Scientist: The target is a plant bis(5'-adenosyl)-triphosphatase, and the binder is an 80-residue minibinder.

Target sequence: MTQMEAEHYKFGPYKIDPSEVFFSTKFSYALVNLRPLVPGNFIHVLVCPRRGVKRFVDLTADETSDLWCVAQKIGGQLESYHNASSLTFAIQDGPQAGQTVPHVHIHIMPRKSGDFERNDEIYDALDKKEKELKQSLDLDKERKDRTPDEMSQEAAEYRKLFM

Starting binder: GISFEEYDKFLDELYDLLTELYEENTEDTKNRIYELFKKYGFSVEAAEKLIENFEENMGKSSKPQAMVDASFELMAAANQ

Predicted structure:
């Protein structure tokens, strides 16, 4: 037995290596940003159901409750860790809302005074991150030279926060 | 350590036992949680901590919140 077939999380048509996940429950998992951000001004993690559900309205009650309780817990921990004073939680559900990967995901972003010149710039940043998310996953799927070391390190740091 | 597949299976089994404990808090269910932890190589202390926190949360929190908090305790134990 030599293949690493079953040890991954599902994210639409993509496979997420467990080393990039920093928290999980029976129904949900939390993922570091697949494209690292510069620390300090814009921190971004994702919370996803384990099941490949494309749209929020198709989640079961247990999945919905677990997903948001995970988001709540992680949001609080990240806000404290990053010395933030607010949180933005966002779902871009469906292609017309900006969803690029067909899998429900909550963006969690700790917020600080002055992190954007105008508060509404966060929505442009979210749209950009959605496009980058798909691009990054497509590149990883096709290239061998992508290293998960920085993502694995970031996930390891976040795991320590929830201890 | 524990592989992802083993950890994922452990989460499924633990969820079922915590659901039973949430519905009816019995010593039999607690003992089965201890045996589950032992089966997957976790310490008795990790199981004690998880059960203690879960029991406290059963009186304060919704079931989904108590389950998420239990998973948090499990992740802390798994990282040791």
């Amino acid at each position: 037995m030599t293949q690493m077939e079953a040890e991954h999380y599902k994210f639409g048509p993509y496979k997420i290596d467990p080393s990039e996940v920093f928290f999980s429950t029976k129904f949900s998992y939390a993922l570091v940003n697949l494209r690292p951000l510069v620390p300090g001004n814009f921190i971004h993690v994702l919370v996803c159901p384990r099941r490949g559900v494309k749209r929020f309205v198709d989640l079961t009650a247990d999945e919905t409750s677990d997903l948001w309780c995970v988001a709540q817990k992680i949001g609080g921990q990240l806000e404290s860790y990053h010395n933030a004073s607010s949180l933005t939680f966002a779902i871009q559900d469906g292609p017309q809302a900006g969803q690029t990967v067909p899998h429900v995901h909550i963006h969690i972003m700790p917020r600080k005074s002055g992190d954007f010149e105008r508060n509404d710039e966060i929505y442009d940043a979210l749209d950009k991150k959605e496009k980058e998310l798909k691009q990054s996953l497509d590149l990883d799927k096709e290239r061998k030279d992508r290293t998960p070391d920085e993502m694995s390190q970031e996930a390891a740091e976040y795991r320590k926060l929830f201890m | 350590g524990i592989s992802f597949e083993e950890y994922d299976k452990f989460l499924d089994e633990l969820y079922d036992l915590l659901t039973e404990l949430y519905e009816e808090n019995t010593e039999d269910t607690k003992n089965r949680i201890y045996e589950l932890f032992k089966k997957y190589g976790f310490s008795v202390e990790a199981a004690e901590k998880l059960i203690e926190n879960f029991e406290e949360n059963m009186g304060k929190s919704s079931k989904p919140q108590a389950m998420v908090d239990a998973s948090f305790e499990l992740m802390a134990a798994a990282n040791q």

Where do they meet?

Colleague: The binder's first helix lies against target residues including Tyr9, Pro18, Thr25, Lys26 and Arg50. Its fourth helix covers the target's Phe23 and the helix bearing Cys69 and Lys73. Every structure and outcome here is a model's prediction, not a laboratory measurement.

Scientist: Taking the start as the running best, how would you describe the impact of the binder change Phe72Ile?

Colleague: Strongly negative, the prediction says. Phe72, on the fourth helix, rests against the target's Phe23, Lys73 and Phe162. With isoleucine the binder cannot be placed reliably, perhaps because a shorter, branched side chain cannot replace the ring's broad surface.

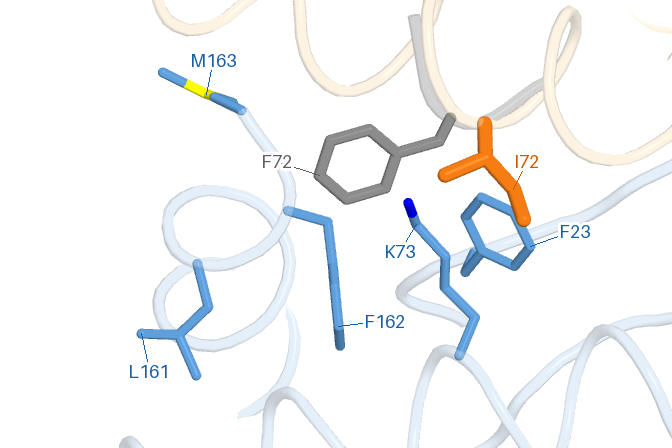
Phe72Ile on the earlier pose, with the old side chain gray, the new one orange, and target residues including Phe23, Lys73 and Phe162 blue. Throughout, dashed lines are the polar contacts of just the one model drawn; the description keeps to bonds found in a majority of the models.

Scientist: Do Glu5Ile, Asp16Arg, Gln65Val and Ala76Tyr together tend to improve or spoil binding?

Colleague: They are predicted to spoil it badly, leaving no dependable pose. Glu5Ile removes a negative charge near the target's Glu7, but Asp16Arg replaces a salt bridge to the target's Lys26 with possible repulsion. Any of the four could contribute.

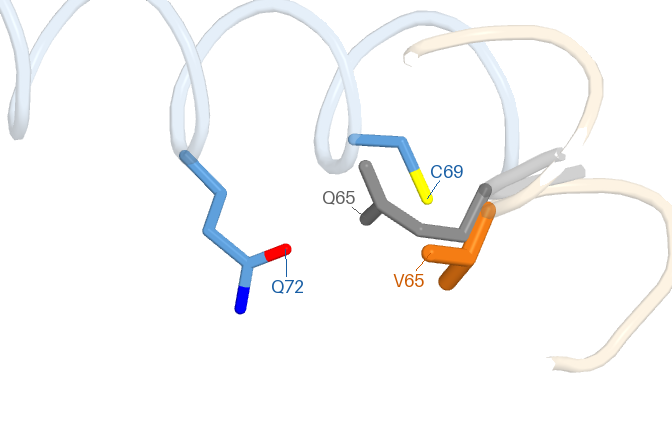
Gln65Val on the earlier pose, beside target Cys69 and Gln72.

Scientist: Tell me whether Phe4Tyr, Gln65Ser, Phe72Leu and Met75Ile leave binding better or worse than the running best.

Colleague: Far worse, as modelled. The binder's Phe72 and Met75 both lean on the target's Phe23, so reshaping both may loosen that packing. Without a trustworthy pose, that remains an inference.

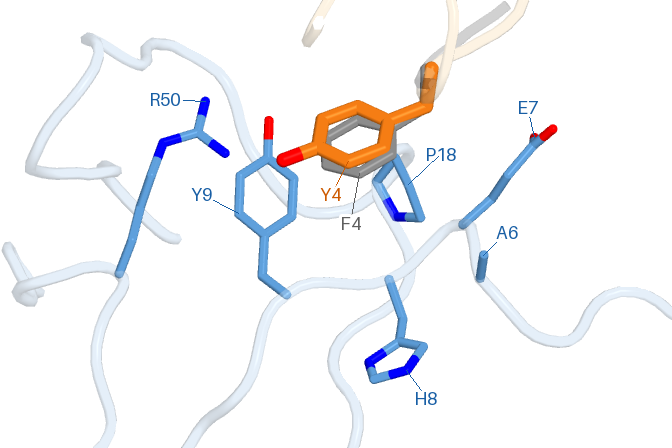
Phe4Tyr on the earlier pose, near target Glu7, Tyr9 and Pro18.

Scientist: What impact does Asp69Ala have?

Colleague: A very negative one is predicted. Asp69, on the fourth helix, forms a salt bridge with the target's Lys73. Alanine cannot pair with lysine, and the binder's placement becomes uncertain, suggesting that the charge pair helps position this helix.

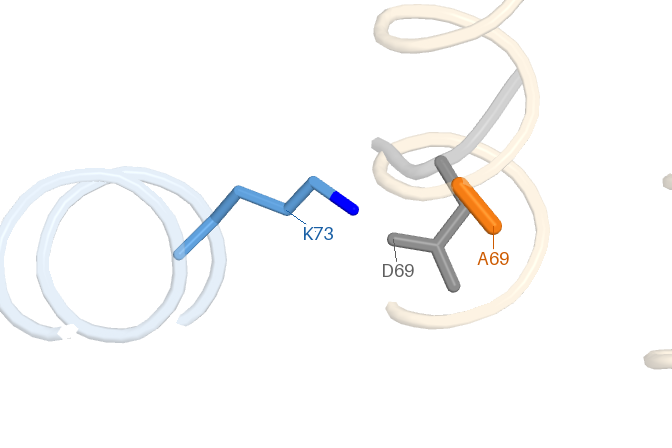
Asp69Ala on the earlier pose, facing target Lys73.

Scientist: Would Phe4Asp, Asp8Asn, Gln65Met and Ser71Ala improve or spoil binding?

Colleague: They spoil predicted binding severely. The first helix gives up a ring lying on the target's Tyr9 and Pro18, and a charge paired with its Arg50. No convincing complex emerges to show which of the four matters.

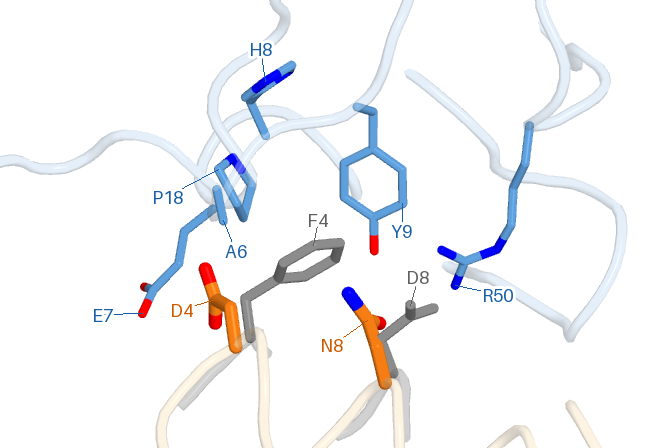
Phe4Asp and Asp8Asn on the earlier pose, near target Tyr9, Pro18 and Arg50.

Scientist: Does Ser71Met leave binding better or worse?

Colleague: Better, by prediction, and this variant becomes the running best. Serine at this fourth-helix position touches the target's Phe23, while methionine reaches its Thr25 too. The longer, nonpolar side chain probably fills space that serine leaves open. The binder's Phe4 also picks up the target's Ala6.

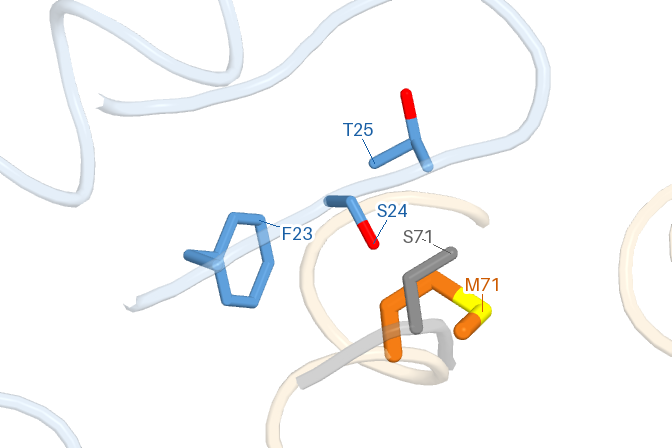
Ser71Met beside target Phe23, Ser24 and Thr25.

Scientist: With Met71 kept, how would you describe the impact of Ser3Val, Phe4Tyr, Gln65Ile and Phe72Tyr?

Colleague: Sharply negative in the model, with no reliable placement. Two interface rings acquire hydroxyls, including the one against the target's Phe23, Lys73, Gln77 and Phe162. Burying polar groups can be costly, though the other two changes may share the blame.

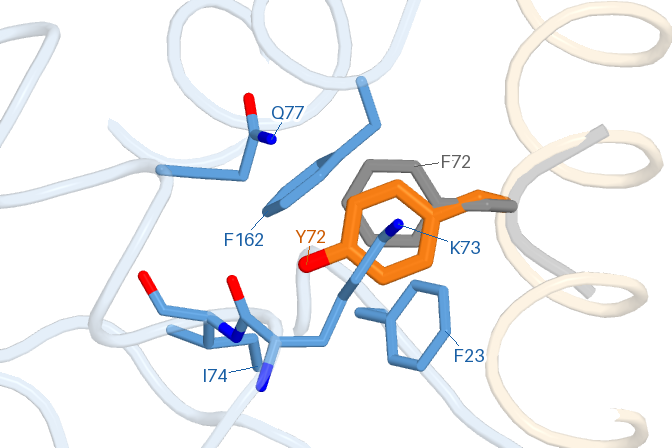
Phe72Tyr on the earlier pose, among target Phe23, Lys73, Gln77 and Phe162.

Scientist: Do Phe4Gln, Phe42Leu, Gln65Ser and Met71Ser tend to help or spoil binding?

Colleague: They are expected to spoil it greatly, and the pose is unresolved. Returning to Ser71 presumably surrenders the reach to the target's Thr25, while Phe4Gln removes a ring from around its Tyr9. The binder's Phe42 is a loop residue without lasting target contact.

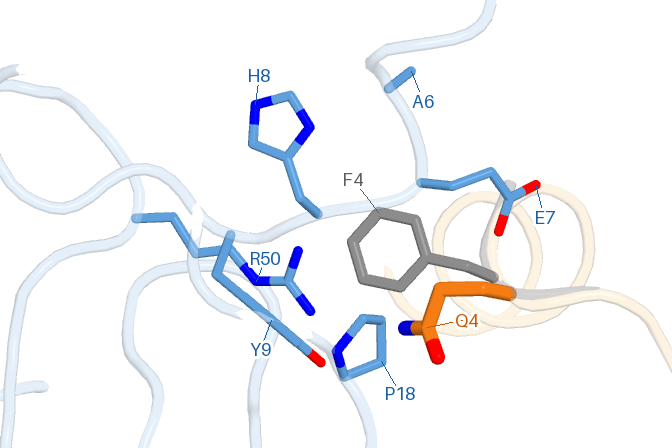
Phe4Gln on the earlier pose, near target His8, Tyr9 and Pro18.

Scientist: Is binding better or worse with Met75Ile alone?

Colleague: Worse, as computed. Both side chains pack from the fourth helix against the target's Phe23 and Phe162, so the contacts do not explain it. Isoleucine branches close to the backbone and may fit less comfortably than flexible methionine.

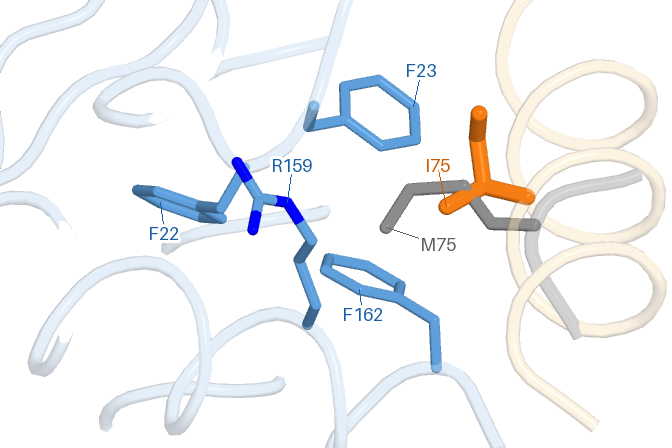
Met75Ile beside target Phe22, Phe23, Arg159 and Phe162.

Scientist: What is the effect of Phe4Asp, Lys38Glu, Pro64Ala and Met71Ala?

Colleague: Negative, according to the prediction. Ala71 keeps the target's Phe23 but loses Thr25, and Asp4 only grazes the target's His8 and Pro18. Ala64 still meets the target's Ser65, while binder position 38 stays uninvolved. The lost packing may outweigh a new hydrogen bond from binder Asp8 to target His8.

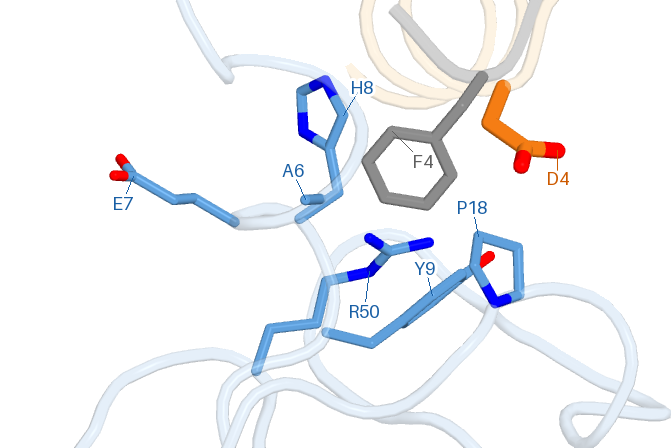
Phe4Asp near target His8, Tyr9 and Pro18.

Scientist: Would Tyr7Phe, Asp8Gly, Tyr15Arg and Phe72His improve binding or spoil it?

Colleague: Spoil it heavily, the model suggests, with no credible docking. Glycine removes the salt bridge to the target's Arg50 and may destabilize the first helix. Arginine brings positive charge toward the target's Lys26, and histidine offers its Phe23 a smaller, more polar ring.

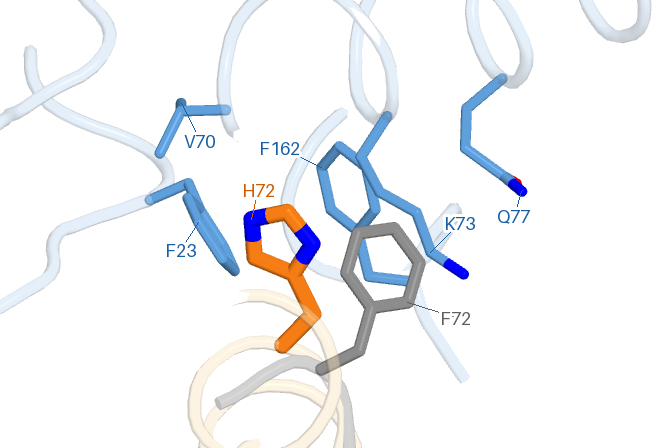
Phe72His on the earlier pose, among target Phe23, Lys73, Gln77 and Phe162.

Scientist: Tell me whether Leu11Ile, Pro64Ala, Met71Ser and Ala76Val do better or worse than the running best.

Colleague: Much worse in predicted binding, and no firm pose remains. The binder's Leu11 and Met71 reach the target's Thr25 from different helices, so altering both may undermine that shared patch.

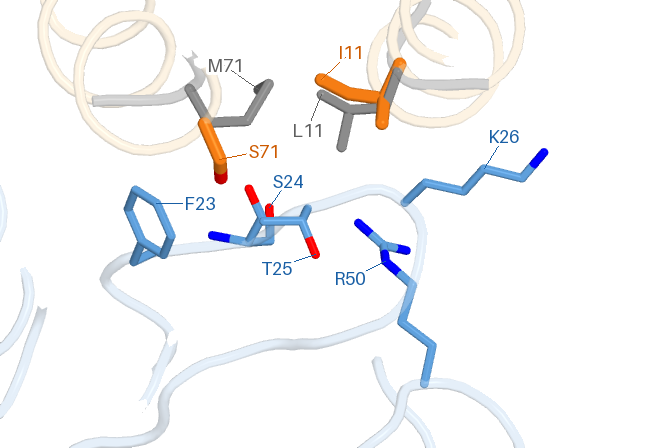
Leu11Ile and Met71Ser on the earlier pose, by target Phe23, Ser24 and Thr25.

Scientist: How would you describe the impact of Glu5Asp, Asp12Arg, Asp69Leu and Phe72Met?

Colleague: Strongly negative, by prediction. The changes remove Asp12's salt bridge to the target's Lys26, Asp69's to its Lys73, and the ring against its Phe23. The binder finds no clear seat, and these possible causes cannot be separated.

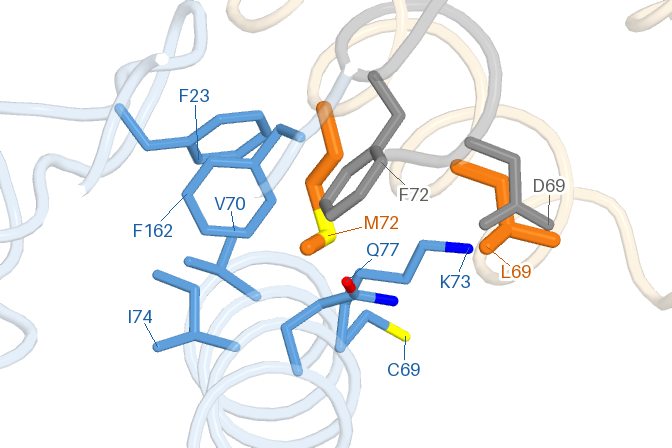
Phe72Met and Asp69Leu on the earlier pose, near target Phe23, Cys69 and Lys73.

Scientist: Do Phe4Asp, Asp8Asn, Asp12Met and Gln65Met tend to improve or spoil binding?

Colleague: They improve predicted binding, and all four enter the running best. Asp4 retains only the target's Pro18, but Asn8 hydrogen-bonds to its Tyr9 and Arg50. Met12 trades a salt bridge for packing on the target's Lys26 and Arg50, whose long side chains offer nonpolar surface, and Met65 spans its Cys69 and Lys73. Three of these changes fare badly alongside Ala71 and Asp12, so their value seems to depend on Met71, Met12 or both.

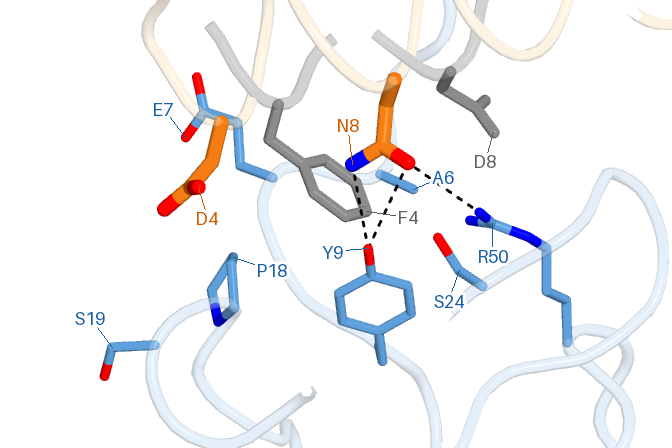
Phe4Asp and Asp8Asn near target Tyr9, Pro18 and Arg50.

Scientist: From there, is binding better or worse with Asn8Leu, Leu11Ile, Met65Gln and Met75Gln?

Colleague: Far worse in the model, which cannot settle on an arrangement. Leucine cannot make Asn8's hydrogen bonds to the target's Tyr9 and Arg50, and Gln75 would put a polar amide beside its Phe23. Both are plausible costs.

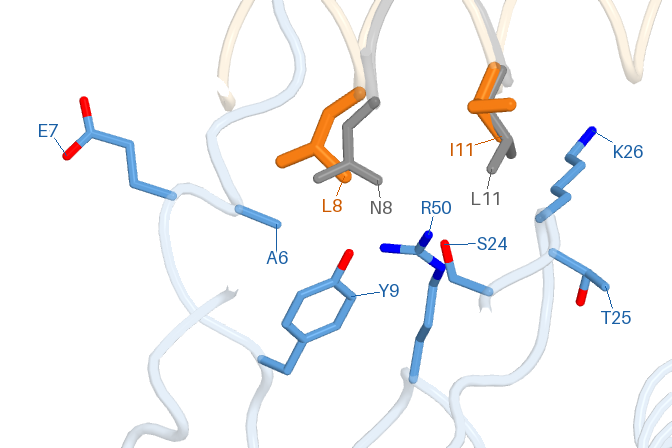
Asn8Leu and Leu11Ile on the earlier pose, near target Tyr9, Thr25 and Arg50.

Scientist: What impact do Leu11Ile, Asn25Val, Tyr34Ile and Ala76Leu have?

Colleague: A positive one is predicted, making this the running best. Ile11 touches the target's Ser24 and Thr25 just as leucine does, and the other three have no persistent target contact before or after. The binder's Phe72 gains the target's Ile74, perhaps through a subtle shift, but the contacts do not identify the change responsible.

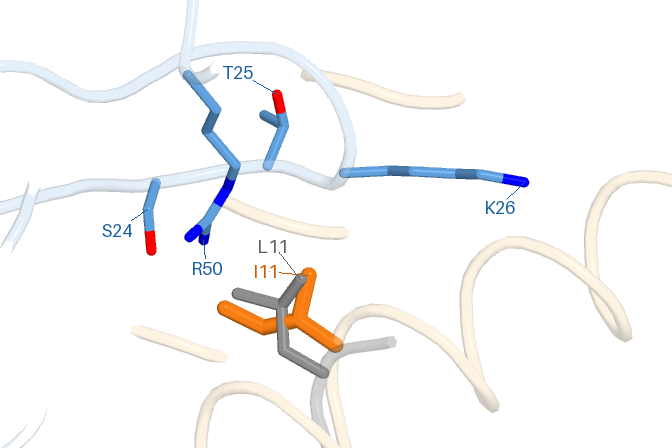
Leu11Ile beside target Ser24, Thr25, Lys26 and Arg50.

Scientist: Would Phe10Ala, Met12Glu, Glu52Lys and Asp69Met improve that binding or spoil it?

Colleague: Spoil it badly, as computed. Glu12 loses methionine's hold on the target's Lys26 and Arg50, and Met69 forfeits the salt bridge to its Lys73. The binder's Met65 also leaves that lysine. Binder positions 10 and 52 make no regular target contact, though losing Phe10 might weaken the fold.

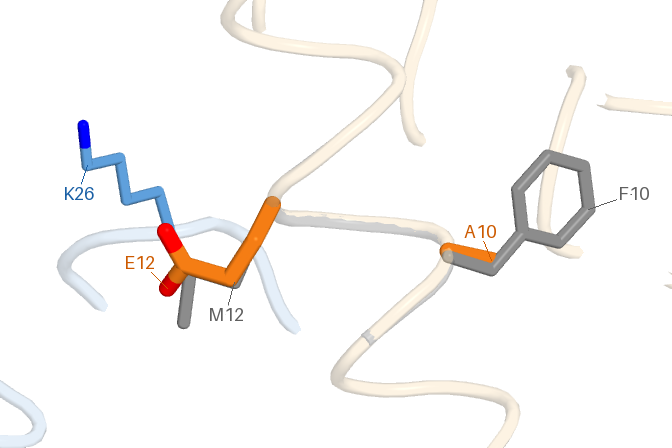
Met12Glu and Phe10Ala near target Lys26, with the old binder laid onto the new pose.

Scientist: Do Ile11Leu, Met12Tyr, Tyr15Gln and Phe72Tyr leave binding better or worse?

Colleague: Worse, the prediction says. Tyr72 hydrogen-bonds to the target's Gln77 and Phe162 backbone, and Gln15 to its Lys26 backbone. However, the target's Ile74, Phe27 and Arg50 lose packing from binder positions 72, 15 and 12 respectively. The new polar bonds apparently do not compensate.

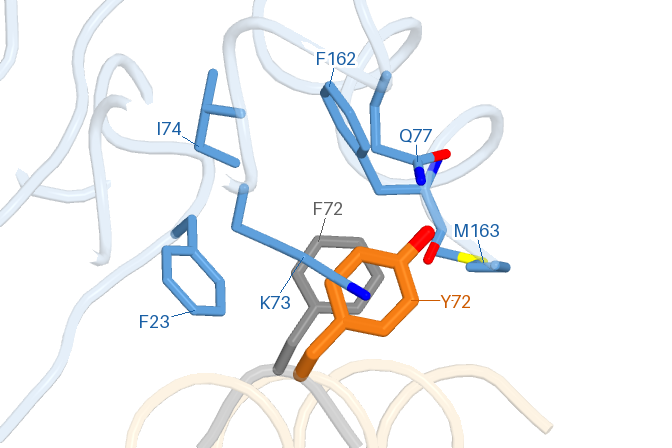
Phe72Tyr among target Phe23, Ile74, Gln77 and Phe162.

Scientist: Which design is best overall?

Colleague: The one combining Phe4Asp, Asp8Asn, Leu11Ile, Asp12Met, Asn25Val, Tyr34Ile, Gln65Met, Ser71Met and Ala76Leu. It is predicted to be far better than the start, with a confidently modelled interface.

Its sequence: GISDEEYNKFIMELYDLLTELYEEVTEDTKNRIIELFKKYGFSVEAAEKLIENFEENMGKSSKPMAMVDAMFELMLAANQ

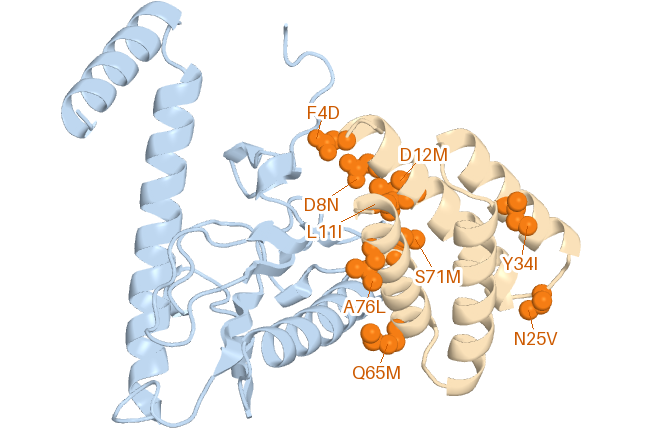
The final complex, with the target pale blue, the binder pale orange, and side chains that differ from the start as orange spheres.

Scientist: So what does this target want from a binder?

Colleague: The predictions favor nonpolar cover for the target's Phe23 from the fourth helix: long methionines at binder positions 71 and 75, and phenylalanine at 72. They also favor an acidic Asp69 opposite the target's Lys73. Single changes support each of those choices.

The remaining evidence comes from combined changes. On the first helix, it favors a hydrogen-bonding Asn8 for the target's Tyr9 and Arg50, with binder Ile11, Met12 and Tyr15 packing along target Ser24 to Phe27, and binder Asp16 pairing with target Lys26. On the fourth, Met65 adds cover for the target's Cys69 and Lys73.

The predictions argue against shrinking binder position 71, putting isoleucine at 72 or 75, removing the charge at 69, or giving up packing just to add hydrogen bonds.